Mutating a helical minibinder against a competence protein

The target was a competence protein, or possibly one domain of it. Its binding site was largely helical, with contributions from strands and loops, and it combined nonpolar side chains with polar and charged ones.

Target sequence: MKPSILPHYDINRHTLAIMPAYHTDYETIVYENHQIYYVAESSMSIIKRACIEGGATYDGRRTAVSEITRAQSKVPIPIDTMDQIYTFPTHSPTKLECSWLFYHHIRTFMPDPDHPAKTIITFRNSIQLTIDATYATIERQIQRTSYCILRLTYRPYKIEQVMRQIDYSPVHY

Starting minibinder, 65 residues: MTREEVKELYFEAFAARAAAIYLSLVIKGKAKGNSSEETEEILERLKEFANEMEKVIEILEEMLE

The two are predicted to dock like this:
Amino acid sequence: MKPSILPHYDINRHTLAIMPAYHTDYETIVYENHQIYYVAESSMSIIKRACIEGGATYDGRRTAVSEITRAQSKVPIPIDTMDQIYTFPTHSPTKLECSWLFYHHIRTFMPDPDHPAKTIITFRNSIQLTIDATYATIERQIQRTSYCILRLTYRPYKIEQVMRQIDYSPVHY
Amino acid sequence: MTREEVKELYFEAFAARAAAIYLSLVIKGKAKGNSSEETEEILERLKEFANEMEKVIEILEEMLE
């Protein structure tokens, strides 16, 4: 049975993974919580458009995160910090095997016991995907993305709470 | 709770989960497989905290639907 092919795909809060299809009729497979989409559009085109719709170009976002994380390749990308959509690539985005994983949806990951160069990702909805990247690569990318999130969501210490703990009564006068 | 208060808690829980994951991976990397019993306990506590924040996130997501 031939799948329906979308010409375009818009990243949203339910996007789990964007993977290469290796198919003549569609370039990209997108996994959502309850659906799989087959997309004619390339993964990089999908990512770049989502970046622009979120208010900055892909290159601008990549440069900022590269500076923050010291990552020079496979740089994580904040798609929408208000809706907490962060993604990271498994390879250089120019490589055919590159997949994009969505940080929020990842629950656990483990080495594939049958394929030592691959990793099994378990998402929050319990779906499992086997990714063509090593466990060490996935671990590193999750670490980098976690740091990126922390740097972009840091909240300054609330001075008001400290001043309240320093109970000072002006009893003189 | 107002919708804005729920969004604020969601933002905090998301950041807290990310912090716990980050710290656990940094500590694991620095140990390079030679961790003390104390270090392993800290790693387990961070994993538990991240799991609890995931549960909080799920509840808040349901409230925002």

All structures and binding outcomes described here were computed predictions, not measurements.

In the starting design, helix 1 of the binder made most of the contacts. Its F14, A18, A19, Y22 and L25 lay along a target helix that included I142, I149 and L150. Binder Y10 and F11 met target Q84, R17 hydrogen-bonded to the target backbone, and K28 paired with target E139. On helix 2, E54, E58 and E61 faced the target's basic R107 and R124.

Each mutant was made from, and compared with, the best design so far, called the reference. Mutations were always in the binder, and every residue numbered above 65 belongs to the target.

1. F11V/E58F/E61V scored about level with the reference, which stayed in place. The short V11 only grazed target Q84 and T153, where phenylalanine had packed. On helix 2, the nonpolar replacements gave up salt bridges to target R107 and R124 and a hydrogen bond to H104, and binder E54 also lost its bridge to R107. New contacts from binder Y10, F14 and A15 may have offset these losses.

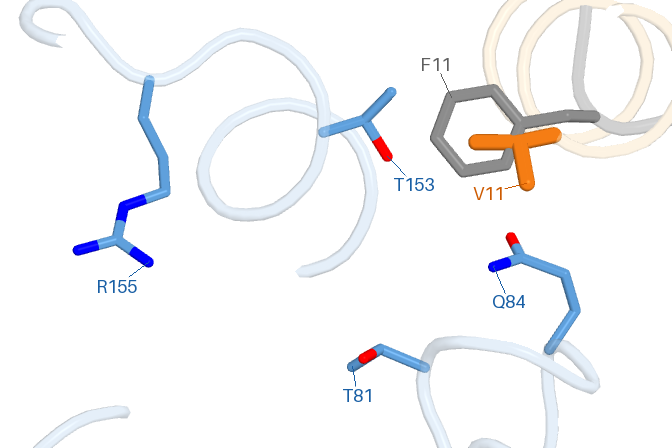
F11V, with the old side chain in gray, the new one in orange, and target residues including Q84 and T153 in blue. Only one of the repeated predictions is pictured each time, with dashes for its possible hydrogen bonds; only those that persist from model to model count as bonds in the text.

2. Y22N/E61M scored below the reference and was discarded. On helix 1, Y22 had spread across target Q143, S146, Y147 and L150, whereas asparagine reached only L150. M61 lost the glutamate's polar bonds to target H104 and R124. Since mutant 1 had tolerated a nonpolar residue at 61, the missing ring was the likelier cause, although neither change was tested alone.

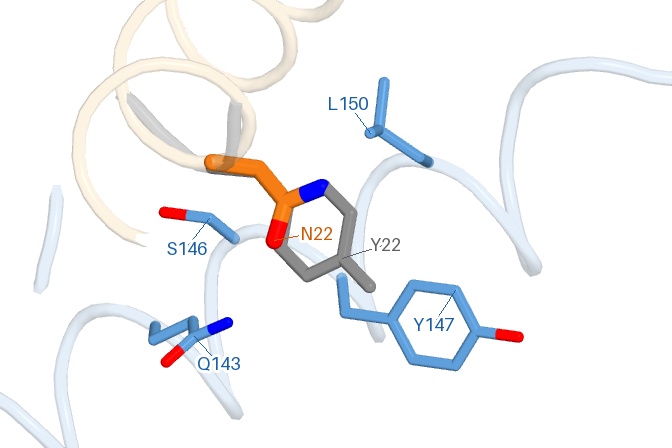
Y22N beside target Q143, S146, Y147 and L150.

3. With E54Q, the binder scored much as before, and the mutation was not kept. The neutral amide still rested against target R124, but lost the packing on R107 and the salt bridges to these arginines. Meanwhile, binder E12 gained a hydrogen bond to target Y154, and A15 settled against T153 and Y154. The charge at 54 therefore seemed dispensable, or at least readily compensated.

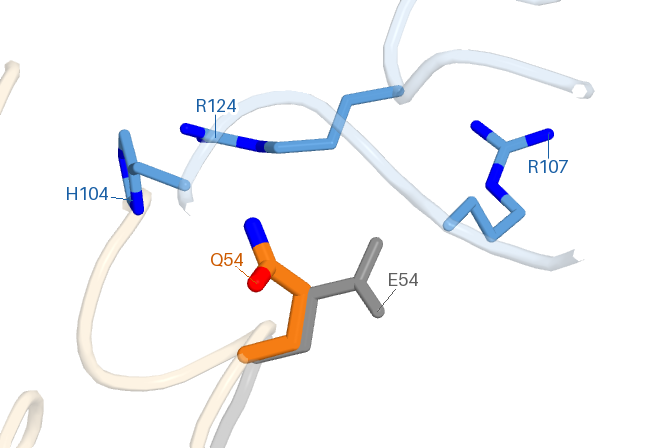
E54Q near target H104, R107 and R124.

4. E8Q/A18W scored far below the reference and was dropped. The mutant could not be placed reliably on the target, so its contacts were unknown. Beforehand, E8 had made no lasting contact, while the methyl group of A18 had nestled against target Y103 and I149. Most plausibly, tryptophan was too large for that space and kept helix 1 from seating.

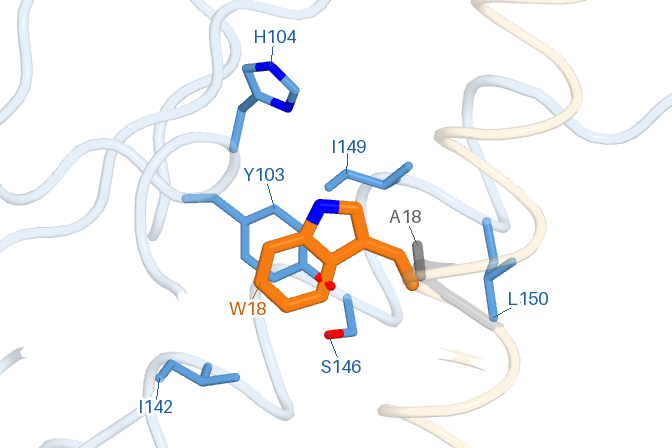
A18W overlaid on the reference pose, among target Y103, H104, S146 and I149.

5. F11Y scored on a par with the reference and was not adopted. Tyrosine preserved the ring's packing against target Q84 and T153 and added a hydrogen bond to the backbone of T153. Such a bond may bring little net gain, because its partners must first give up bonds to water.

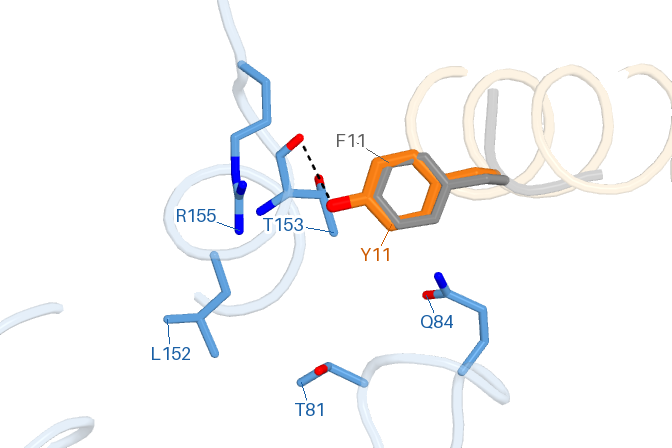
F11Y with target Q84, L152, T153 and R155.

6. The triple mutant Y22F/E54Q/E61Q scored below the reference and was set aside. F22 retained target Q143, Y147 and L150 but lost S146, and binder A18 came away from target Y103, as it also had in mutant 2. The glutamines formed no salt bridges, and Q61 only brushed target H104. Changes at 54 and 61 had been tolerated before, which suggested a role for the tyrosine hydroxyl, though the combined loss of charge could also have mattered.

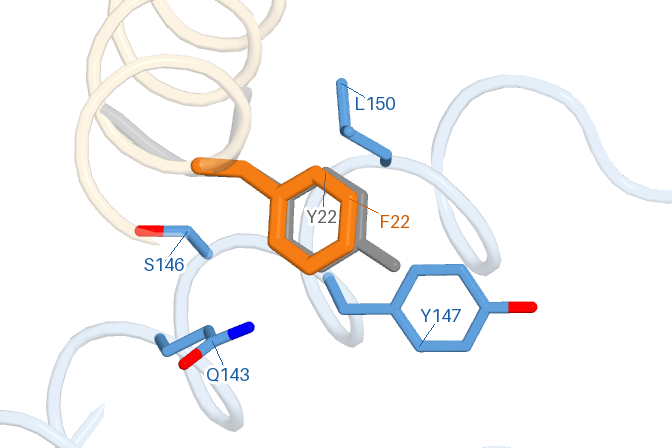
Y22F beside target Q143, S146, Y147 and L150.

7. L25N scored far below the reference, so leucine stayed. L25, on helix 1, had packed against target E139, I142 and Q143, and the mutant yielded no dependable bound structure. Asparagine is close to leucine in size but polar, so this position appeared to need a hydrophobic side chain to cover I142 and the carbon portions of its neighbors.

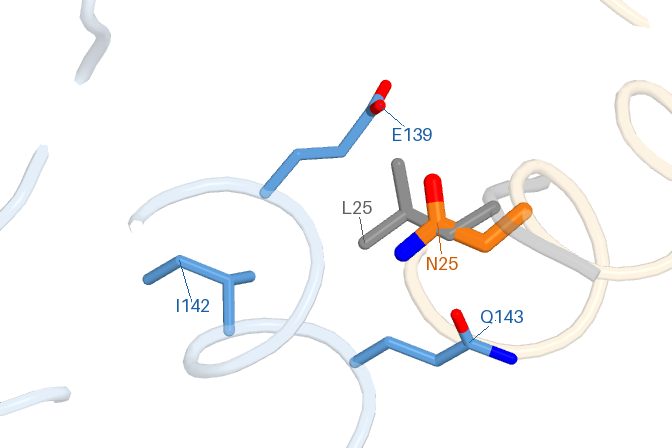
L25N with target E139, I142 and Q143.

8. E8L/F11L/F14Y scored roughly even with the reference and did not replace it. Position 8 remained outside the interface, and L11 kept target Q84 but lost T153. Y14 held on to target Q84 and H104 while exchanging the packing against Y86 and I149 for a hydrogen bond to R124. The new bond may have balanced the lost packing.

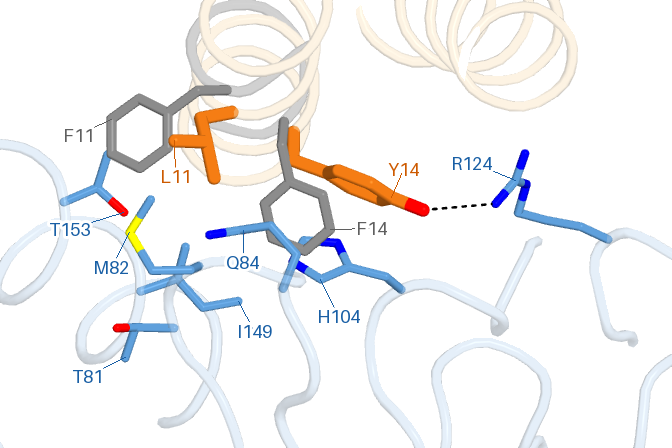
F14Y and F11L among target Q84, H104, R124, I149 and T153.

9. E58T scored above the reference and took its place. On helix 2, the glutamate's salt bridge to target R107 gave way to a hydrogen bond from threonine to R124. A short side chain loses less freedom on binding than a long one, which may have favored the exchange. Mutant 1 had also removed the glutamate, but without this bond and without a gain.

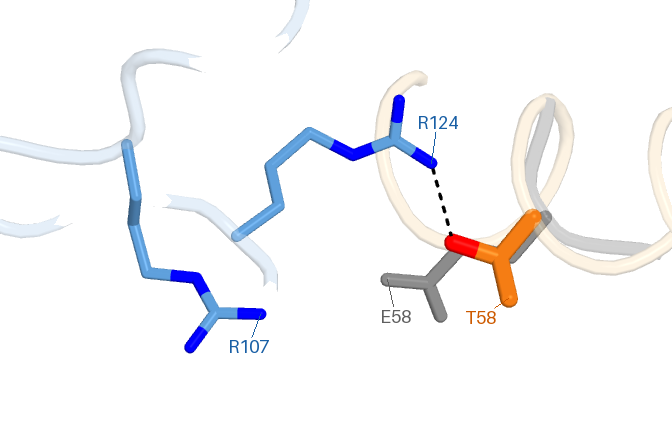
E58T next to target R107 and R124.

10. F11D/A15V scored far above the reference, and both mutations were carried forward with E58T. A15 had only skimmed target L150 and T153, whereas the larger valine packed against T153 and Y154. F11, which in this reference lay against target Q84, T153 and R155, became an aspartate hydrogen-bonded to Q84. Binder K7 also gained a hydrogen bond to the backbone of target M82. Better filling at 15 and new polar bonds were both plausible causes, and their shares could not be separated.

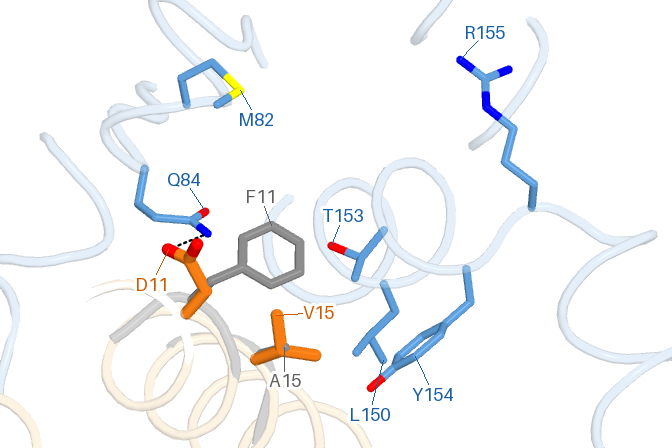
F11D and A15V with target M82, Q84, T153 and Y154.

11. R17W/L25K/T58Y scored far below the new reference and was abandoned. No trustworthy complex emerged. The mutations replaced the arginine bonded to the backbone of target I106, the leucine covering I142 and the threonine bonded to R124. Given mutant 7, a charge at 25 might have sufficed, despite the nearby target E139, but any of the changes could have contributed.

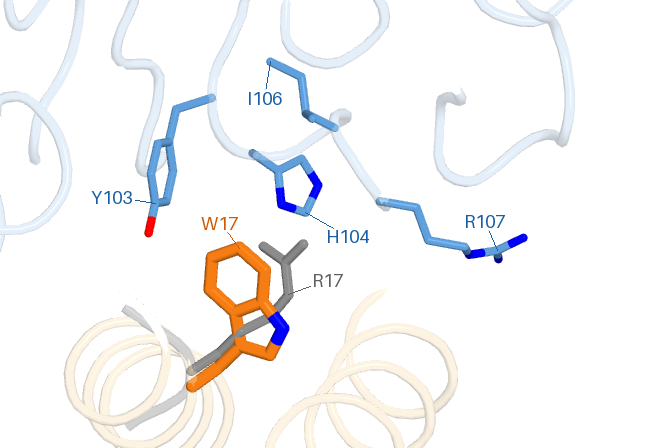
R17W overlaid on the reference pose, near target Y103, H104, I106 and R107.

12. For T39I/I57M, the result was essentially a tie, and the reference stood. Both positions lay on helix 2, where 39 made no persistent target contact in either form. M57 packed against target R124, which isoleucine had scarcely reached. Elsewhere, binder F14 gained target Y103 while Y10 lost Q84, and the rearrangements brought no net advantage.

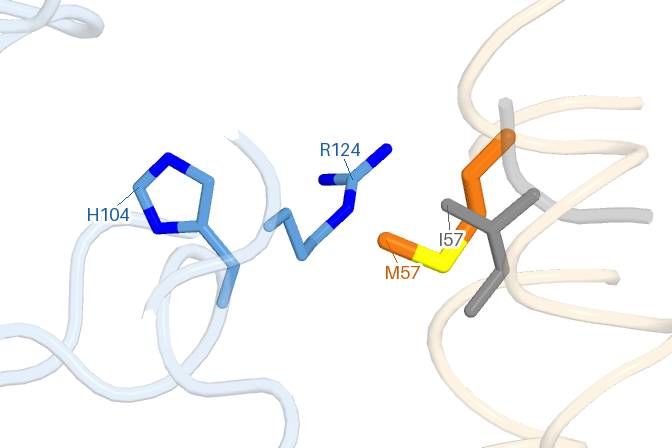
I57M beside target H104 and R124.

13. V15M/R17V/Y22Q scored far below the reference and was rejected. Its placement on the target was too uncertain to read. It had altered V15 against target T153 and Y154, R17 at the I106 backbone, and Y22 on the target helix. Losing the ring at 22 fitted the declines of mutants 2 and 6, but could not be singled out.

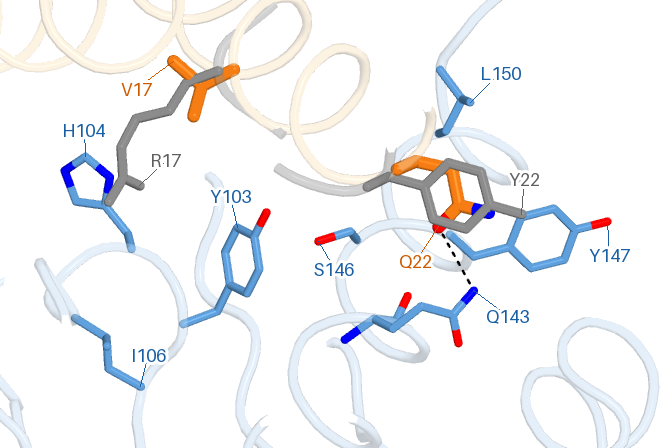
Y22Q and R17V overlaid on the reference pose, with target I106, Q143, Y147 and L150.

14. The R17S/E54Y mutant scored far below the reference and went no further. Serine made no stable target contact, forfeiting the hydrogen bond to the I106 backbone. Y54 packed against target R124 but lost R107, and binder T58 no longer bonded to R124. Because E54Q had been tolerated, the loss of R17 was a likely cause, although the bulky tyrosine may also have disturbed helix 2.

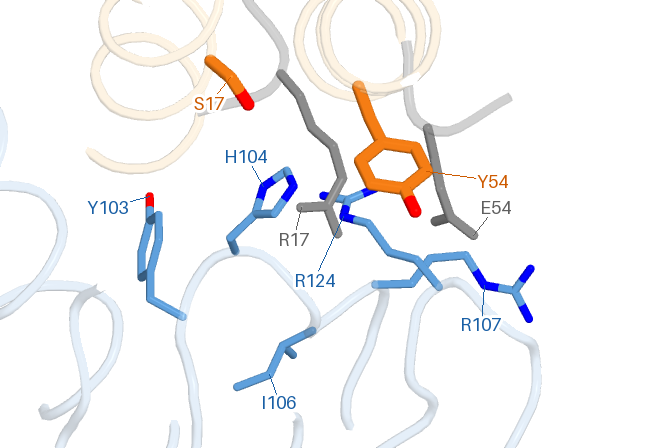
E54Y and R17S near target I106, R107 and R124.

15. Y10W scored about the same as the reference, which was retained. On helix 1, tyrosine had packed against target Q84, and the larger indole reached D83 as well. Binder F14 also gained target Y103, but the broader contact did not improve predicted binding.

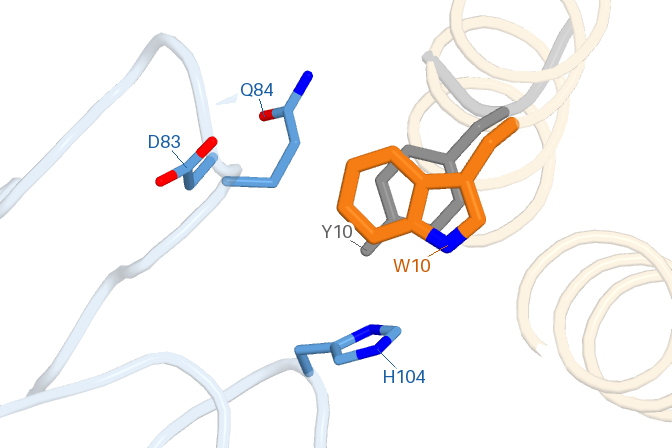
Y10W with target D83, Q84 and H104.

16. Y10W/E37P/I57M scored above the reference and succeeded it. W10 added target H104 to the tyrosine's contact with Q84, and M57 turned a glancing contact with R124 into packing. Binder F14 gained target Y103, while D11 lost its bond to Q84. Neither E37 nor P37 engaged the target. Since Y10W and I57M had brought no gain in separate mutants, they may have cooperated around H104 and R124, or proline may have acted indirectly through helix 2. The contacts did not settle which.

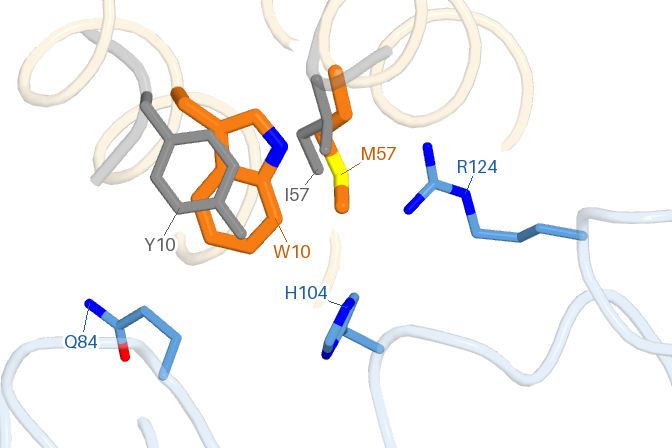
Y10W and I57M around target Q84, H104 and R124.

17. A19Q scored level with the reference and was left out. Glutamine packed against target L150 just as alanine had, suggesting that this helix 1 position had room for a longer, polar side chain.

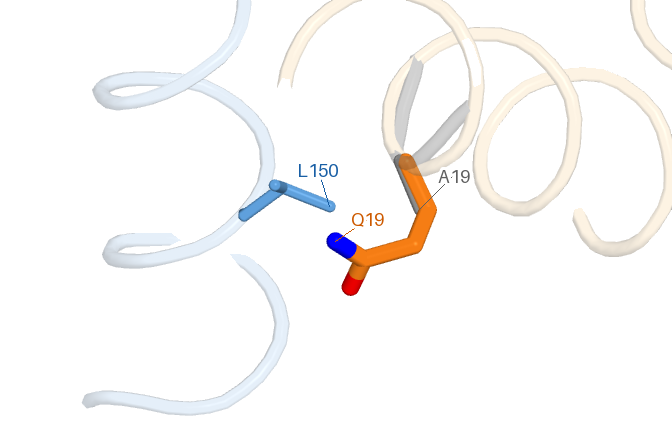
A19Q beside target L150.

The best design was mutant 16, which carried Y10W/F11D/A15V/E37P/I57M/E58T. It scored far above the starting design, and its interface was predicted with confidence.

Final sequence: MTREEVKELWDEAFVARAAAIYLSLVIKGKAKGNSSPETEEILERLKEFANEMEKVMTILEEMLE

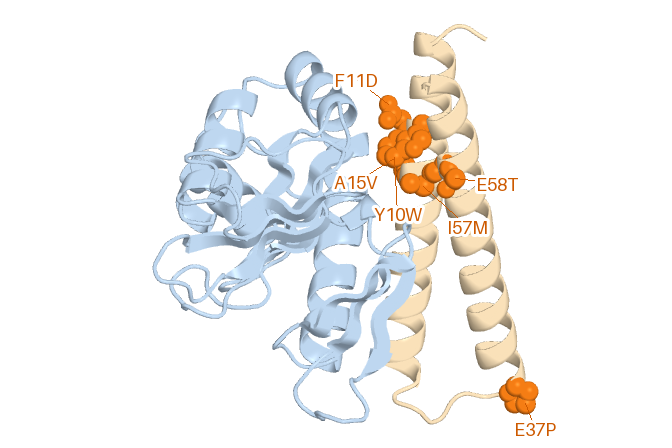
The final complex, with the target in pale blue, the binder in pale orange, and side chains that differ from the start as orange spheres.

Taken together, the predictions favored a binder with a closely fitted, largely hydrophobic face on helix 1. This meant leucine at 25 against target I142, tyrosine at 22 across Q143, S146, Y147 and L150, and an aromatic ring at 14 near Q84 and H104. Position 18 apparently needed to stay small. Valine at 15, against target T153, was favored together with aspartate at 11. Arginine at 17 seemed to anchor the helix to the target backbone, while K28 kept its bonds to target Y135 and E139 but was never tested.

On helix 2, the predictions favored contacts around target R124: threonine at 58, and methionine at 57 when accompanied by W10 and P37. Individual salt bridges there appeared less important, and binder positions 11 and 19 tolerated varied side chains. The clearest change to avoid was a polar residue at 25. On the less direct evidence of combined mutations, the predictions also disfavored bulk at 18 and the replacement of R17 or Y22.